# Fitting a nanobody to an SCP2 sterol-binding domain

This site on a Streptomyces SCP2 sterol-binding domain-containing protein poses a problem of mixed chemistry. Helix, strand and loop meet here, setting acidic side chains and exposed backbone groups among small nonpolar patches. A binder has to cover those patches while replacing the hydrogen bonds that nearby polar atoms otherwise make with water. All structures and binding changes described here come from computer prediction, and none is a laboratory measurement.

Target sequence: MTDVDTGYARLATLIRATPDSGLNAALAAGPGGLDTALDTVFAHMASLVDPDRVKGEKGVFQYEITTDEGVKSRWLRVENDTCVAGRGTDDGADITIGIRLADLARLATGQLSGQRAFVTGRMKLKGNAMFGLKLGQWFRRD

Starting nanobody: DVQLQASGGGSVQAGGSLRLSCVASQNDVNFQYMGWYRQVPGSQRERVALINSIRTFYAGSVEGRFTISRDNAKNSIYLQMNNLKPEDSAVYYCRAANYNDYWGQGTQVTVSS

Backbone model:
């Protein structure tokens, strides 16, 4: 087990134990602050992609995450049958997803489904709506 | 700034074995994926095996015959290739990916019938 796996397991436990109103403070209080917590969350989300479902696929999902420290930018890039995560903004992103930190955390731990997040307005989508559908198709947990 | 050095290719008779190695030039980079791909001239590069923090993945054509492994202390991955077939002949490329995507120069595997 790598340090990334161990770090996510600890974050997931913290997220599940923390109400939404406390998540900004709890994640910011950890080692490396909120940026490190987000790095760990996004690396984990990227690791969940199914290589067979993304075979021959290419695309970038931009996230703009509303936090108590302002908006944090992260992206997921699908290419070569994998998904990798990175910091910052990719102007060539196929879709941009606006989301609050608490909702992102619940998505990452499986406490909130992507379908439920979309239909309840917890994800603000800008760009190609077909790429929004691919989030559910490419990152299935079952 | 990261360079990948692949090695271990060569010629082997069908049914034989080879072990490919790939060493990354820097130890402290957290790669989200590492893996092996292969390419026959005139074709697209195809995924052979991947490893991330939680699991491994194999192309169906190599499952049960090939094994990917990772040694984080040596910043290396390996591909153990058993029961090789002529259709496994290709240039094998290693890849390491985080927010940047790094590829090795490739190593030739040739399997004779």
């Amino acid at each position: 087990m790598t340090d990334v796996d161990t770090g996510y397991a600890r974050l997931a436990t913290l997220i599940r134990a923390t109400p939404d109103s406390g998540l900004n403070a709890a994640l910011a209080a950890g080692p490396g602050g909120l940026d490190t917590a987000l790095d760990t969350v996004f690396a984990h989300m990227a690791s969940l992609v199914d290589p067979d479902r993304v075979k021959g696929e290419k695309g970038v999902f931009q996230y703009e995450i509303t936090t108590d420290e302002g908006v944090k930018s992260r992206w997921l890039r699908v290419e070569n049958d994998t998904c990798v995560a990175g910091r910052g903004t990719d102007d060539g992103a196929d879709i941009t997803i606006g989301i609050r930190l608490a909702d992102l955390a619940r998505l990452a731990t499986g406490q909130l489904s992507g379908q439920r997040a979309f239909v309840t307005g917890r994800m603000k989508l800008k760009g190609n709506a077909m790429f929004g559908l691919k989030l559910g198709q490419w990152f299935r947990r079952d | 700034d990261v360079q990948l050095q692949a090695s271990g290719g060569g010629s082997v008779q069908a049914g034989g074995s080879l072990r490919l190695s790939c060493v990354a030039s820097q130890n402290d980079v957290n790669f989200q994926y590492m893996g092996w791909y292969r390419q026959v001239p005139g074709s697209q590069r195809e995924r052979v095996a991947l490893i991330n923090s939680i699991r491994t993945f194999y192309a169906g054509s190599v499952e049960g015959r090939f094994t990917i492994s990772r040694d984080n202390a040596k910043n290396s991955i390996y591909l153990q290739m058993n029961n090789l077939k002529p259709e496994d002949s290709a240039v094998y490329y290693c890849r390491a990916a985080n927010y940047n995507d790094y590829w090795g120069q490739g190593t030739q595997v040739t399997v004779s019938s």

Residues are numbered sequentially along each chain, with no antibody numbering scheme. Every mutation is in the nanobody, and each mutant is built on and compared with the running best, initially the starting design.

## Y33→K and Y99→R

In CDR1, Y33 hydrogen-bonds to the backbone of target A46 and lies against T82 and C83. In CDR3, Y99 rests on target W75 and makes a backbone hydrogen bond to R77. Predicted affinity is far lower with both replaced, and no reliable complex emerges. Flexible cations may be poor substitutes for these rings, though either mutation could be responsible.

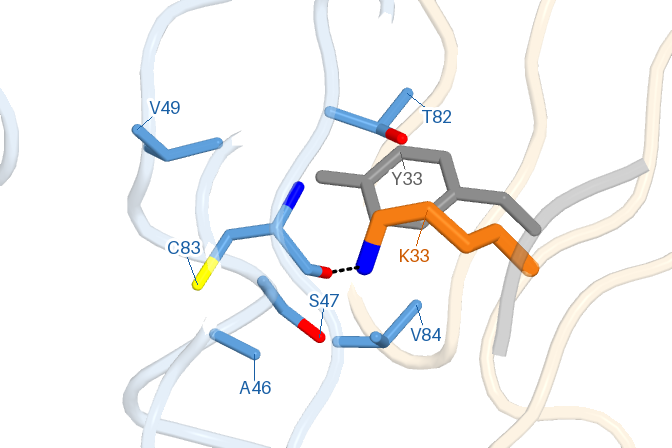
Y33→K beside target A46, T82 and C83, with the old side chain gray, the new one orange and target residues blue. Throughout, dashed lines are the polar contacts of just the one model drawn; only those that persist from model to model count as bonds in the text.

## S53→H and R55→I

Both positions are in CDR2: S53 grazes target T2, D5 and S47, while R55 hydrogen-bonds to the backbone of target V49. The pair is predicted to impair binding severely, leaving the nanobody's placement uncertain. Isoleucine has no side-chain donor to replace arginine's, a plausible cause, but histidine's effect cannot be separated out.

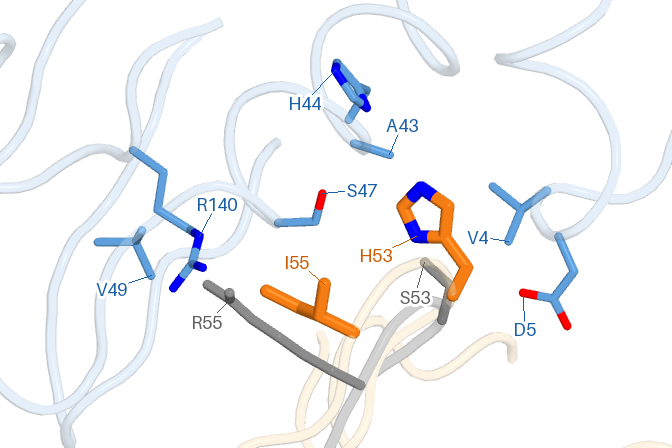
S53→H and R55→I near target D5, S47, V49 and R140.

## Y33→D and F57→W

Y33 bridges target A46 and the T82–C83 strand, and F57 in CDR2 covers target P51. This mutant ranks worse. D33 keeps only the T82 contact, while W57 reaches target P51 and D52, hydrogen-bonding to the latter. Binder R47 gains a bond to the target P51 backbone, and binder R95 loses its bond to the N80 backbone. A carboxylate may be costly on this already acidic surface, although tryptophan's bulk could also matter.

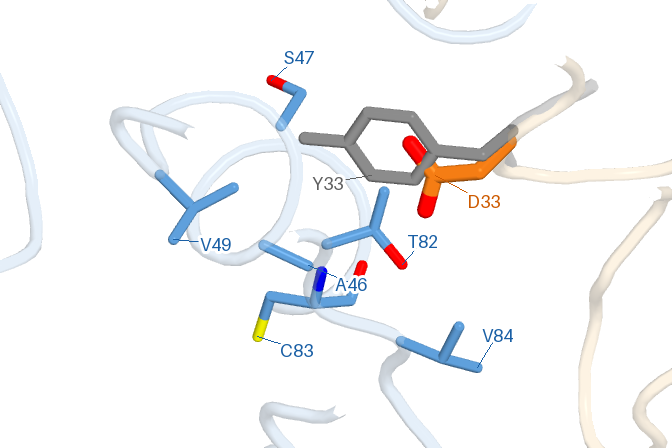
Y33→D among target A46, T82, C83 and V84.

## Y33→K and N52→A

Here Y33 gives up its place between target A46 and T82, and CDR2's N52 gives up the amide that sits against target S47 and bonds to its backbone. The combination is predicted to be very damaging and yields no trustworthy structure. Lysine at 33 has now appeared in two failures, but removing the N52 amide is an equally reasonable explanation.

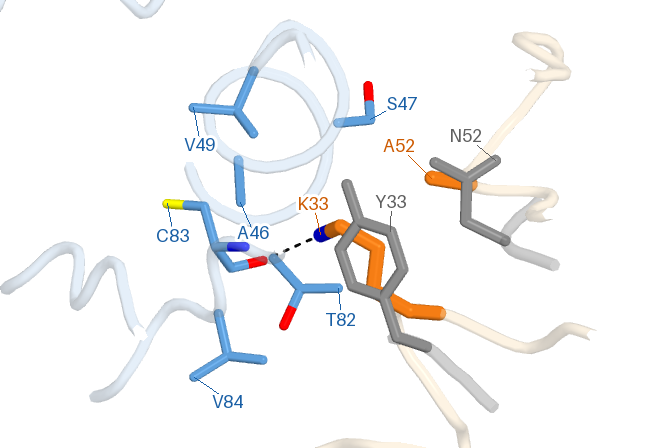
Y33→K and N52→A near target A46, S47 and T82.

## Y33→Q and R55→W

Y33 and R55 each hydrogen-bond to target backbone, at A46 and V49 respectively. The mutant ranks far worse, without a dependable binding geometry. Both replacements can still donate hydrogen bonds, so reach and shape may matter: a rigid indole cannot easily follow arginine's path.

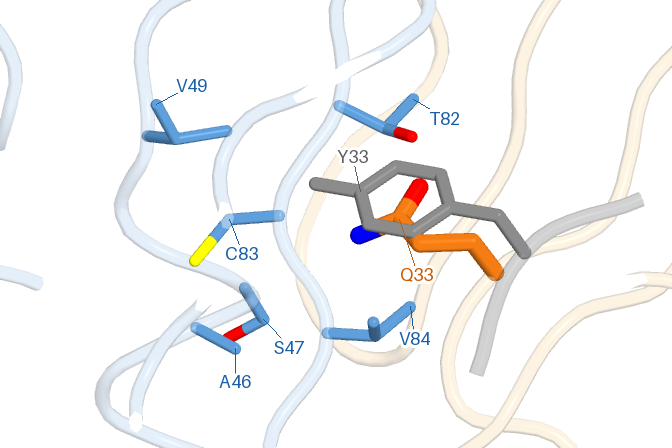
Y33→Q facing target A46, T82 and C83.

## I54→V

I54 in CDR2 leans on target D5 and S47. Shortening it by one carbon is predicted to be tolerated, with essentially no change in ranking. Valine keeps S47 and loses D5, suggesting that the D5 contact contributes little. The running best remains the starting design.

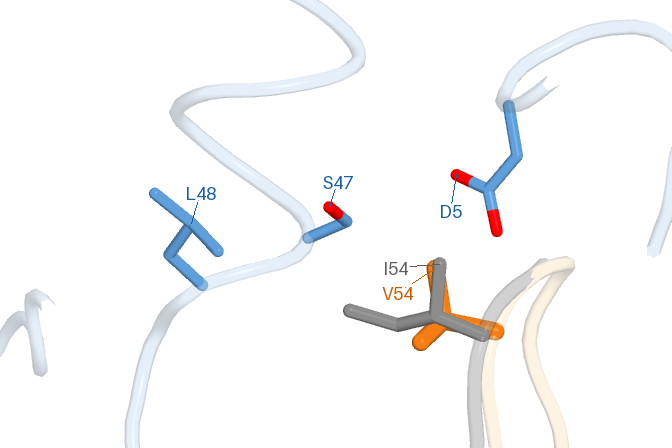
I54→V next to target D5, S47 and L48.

## L50→S and F57→A

These CDR2 residues share target P51, and L50 also contacts T82. Predicted affinity is lower when both are trimmed. S50 makes no consistent contact, and A57 only brushes the proline. Elsewhere, binder Y33 loses its bond to target A46, binder R47 its salt bridge to D81, and binder R95 its packing against N80. Stripping nonpolar cover from P51 and T82 probably loosens the neighboring contacts too.

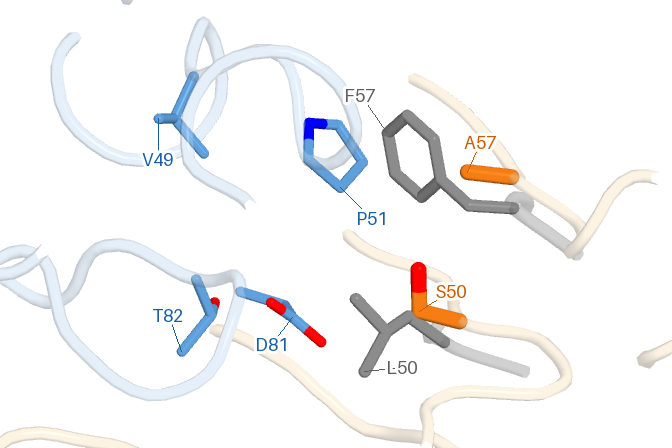
L50→S and F57→A around target P51, D81 and T82.

## Y33→S and F57→P

This mutant removes the Y33 ring from target T82 and C83 and the F57 ring from target P51. It ranks about level with the running best and is not kept. S33 just reaches T82, P57 still meets P51, and binder R95 loses its bond to the target N80 backbone. Neither aromatic ring seems essential, which points toward L50 as the costlier loss in the previous mutant.

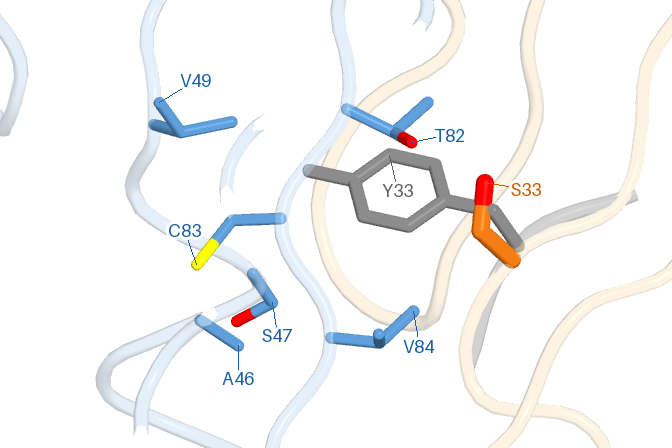
Y33→S alongside target A46, T82 and C83.

## R55→V

R55, which bonds to the target V49 backbone, now changes on its own. Valine is predicted to impair binding drastically, and the complex can no longer be placed reliably. A short hydrocarbon side chain offers neither arginine's reach nor its donors and charge. Losing the arginine could also account for the failures containing I55 and W55.

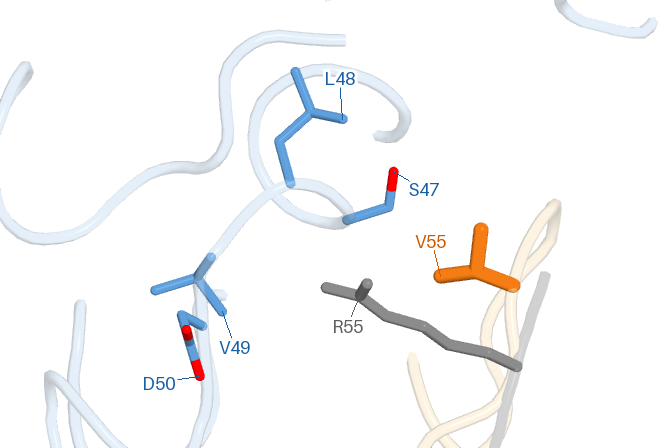
R55→V near target S47, L48, V49 and D50.

## Y33→N and F57→S

Small polar residues replace Y33, which spans target A46, T82 and C83, and F57, which lies over target P51. The pair is predicted to be advantageous and becomes the running best. N33 stays against T82 and hydrogen-bonds to the C83 backbone, while S57 skims P51. Binder L50 adds contact with target D81, although binder R95 again loses its N80 backbone bond.

A short, neutral amide seems well matched to this strand: serine and aspartate made no such bond, and glutamine is longer. Still, neither mutation is tested alone.

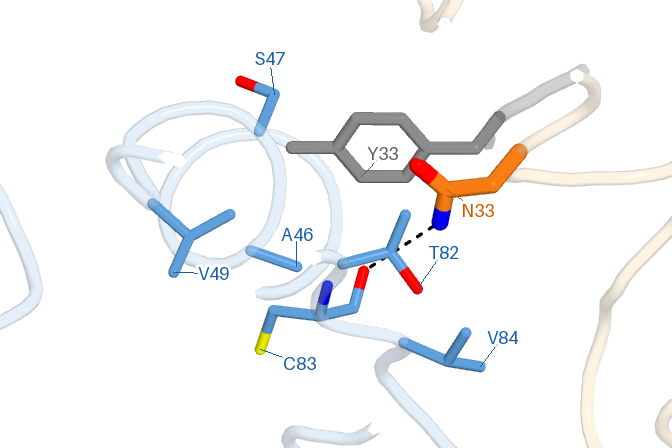
Y33→N set against target T82, C83 and V84.

## S53→P and R95→Q

In the running best, S53 contacts target V4 and makes a backbone hydrogen bond to T2. R95 in CDR3 lies along target N80 and bonds to T82. Predicted affinity is much lower, with no credible arrangement of the two chains. Proline lacks a backbone NH and may distort CDR2, while glutamine sacrifices R95's length and charge. Either might suffice.

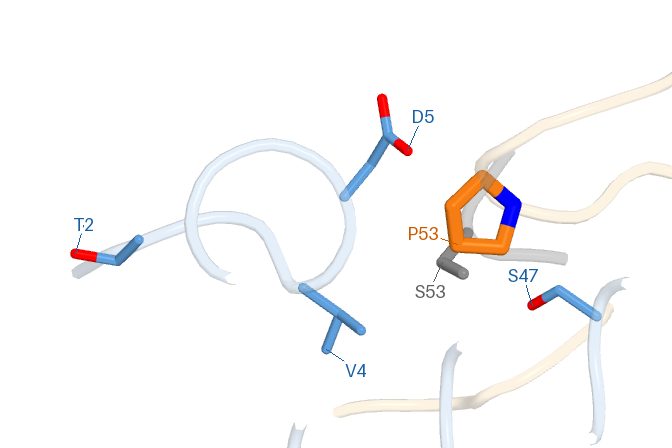
S53→P close to target T2, V4, D5 and S47.

## N33→D and L50→K

N33 bonds to the target C83 backbone beside T82, and L50 nestles among target P51, D81 and T82. This mutant ranks far worse, and its binding geometry is unresolved. Aspartate keeps asparagine's shape but cannot donate a side-chain hydrogen bond. Lysine, despite nearby D81, may pay heavily to bury its charge in leucine's place.

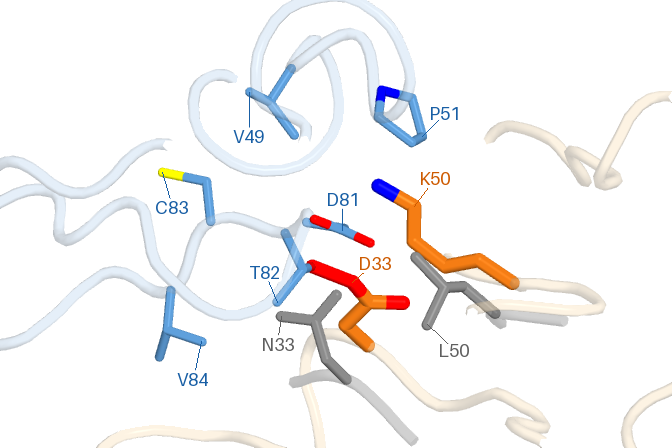
N33→D and L50→K amid target P51, D81, T82 and C83.

## Q32→Y and L50→T

Q32 in CDR1 runs along target V84 and A85, bonding to the A85 backbone, while L50 covers target P51, D81 and T82. The pair is predicted to be highly damaging, and no convincing complex forms. Every mutant lacking L50 has ranked worse, consistent with a need for its nonpolar bulk, but each carries a second mutation. Here tyrosine may also fit poorly against the strand.

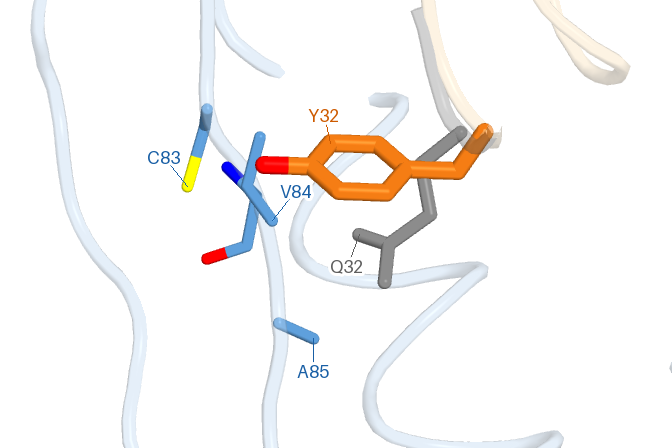
Q32→Y, laid onto the earlier design's pose, by target C83, V84 and A85.

## I54→V and A97→T

I54 now contacts target S47, and A97 in CDR3 lightly touches target V84. Together the mutations are predicted to improve binding, and both are carried forward. V54 meets S47 and L48, while T97 grazes T82 and V84. Binder Y37 trades target N80 for a hydrogen bond to D81, and binder R47 loses its D81 salt bridge. Binder S53 gains a bond to target S47, and binder R55 one to the R140 backbone.

The mutated residues' own contacts hardly explain the gain, which may reflect a small resettling of the interface. Valine alone was neutral earlier, but in a different background, so threonine cannot take sole credit.

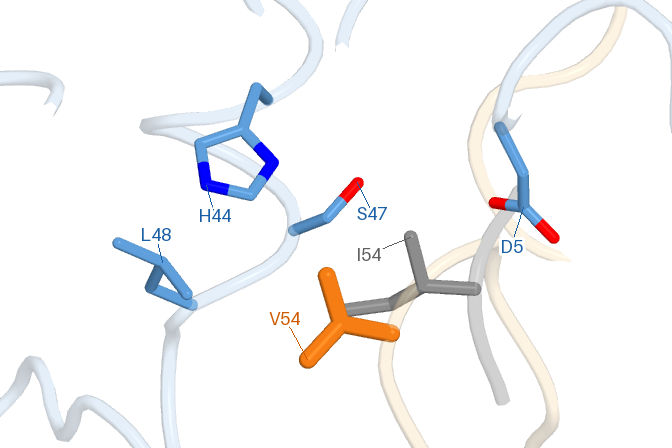
I54→V shown with target D5, H44, S47 and L48.

## S57→T and D101→N

S57 sits against target P51, and D101 in CDR3 is only marginally in touch with target N80. The mutant ranks worse and is dropped. T57 retains P51, N101 has no persistent contact, and binder R47 recovers its salt bridge with target D81. These contacts do not explain the decline; perhaps D101's charge helps organize CDR3.

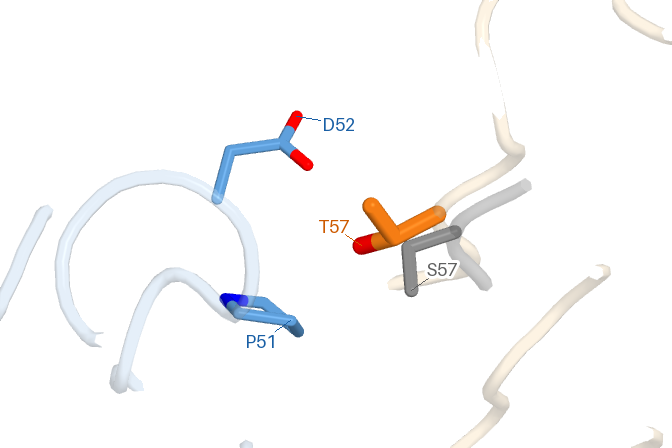
S57→T adjacent to target P51 and D52.

## S53→Y

At this stage S53 contacts target D5 and hydrogen-bonds to S47. Predicted affinity is higher with tyrosine, making this the running best. Y53 lies against target V4, T6 and A43, with backbone hydrogen bonds to T2 and S47. Binder I51 picks up target T2, and binder Q32 exchanges its A85 bond for bonds to S47 and the A43 backbone.

The ring probably helps by covering a patch that serine is too small to span. Histidine's earlier failure says little against a ring here, since that mutant also lost R55.

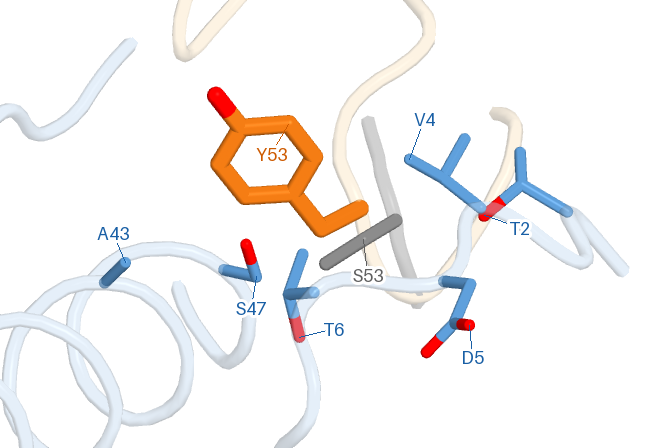
S53→Y surrounded by target T2, V4, T6, A43 and S47.

## The final design

The best design overall carries Y33→N, S53→Y, I54→V, F57→S and A97→T. It ranks far better than the start, and its interface is confidently predicted.

Final nanobody: DVQLQASGGGSVQAGGSLRLSCVASQNDVNFQNMGWYRQVPGSQRERVALINYVRTSYAGSVEGRFTISRDNAKNSIYLQMNNLKPEDSAVYYCRATNYNDYWGQGTQVTVSS

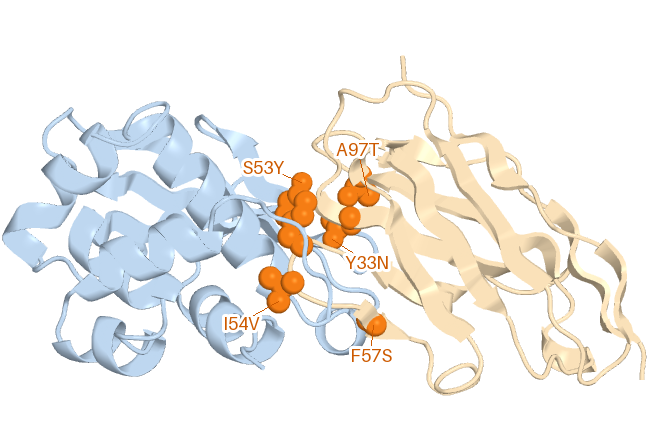
The whole final complex, with the target pale blue, the binder pale orange and side chains that differ from the start as orange spheres.

## What this target wants

The predictions favor a CDR2 that pairs nonpolar cover with hydrogen bonds to target backbone. The clearest evidence, from single mutations, supports tyrosine at binder position 53, over target V4, T6 and A43, and arginine at 55. In the final model R55 bonds to the backbone of target L48 and R140 and forms a salt bridge with D142, which may offset the nearby positive charge of R140.

Paired mutations give softer support to leucine at 50, over target P51 and T82, and a short neutral amide at 33, against the C83 backbone. Small side chains suffice at 54 and 57. Binder Q32, Y37, R47, N52 and R95 complete the polar network and look worth retaining, as does Y99 with its backbone bond to target R77, though none is tested alone.

The predictions argue most firmly against losing R55. More tentatively, they disfavor charge at 33, polar or charged replacements for L50, and proline at 53.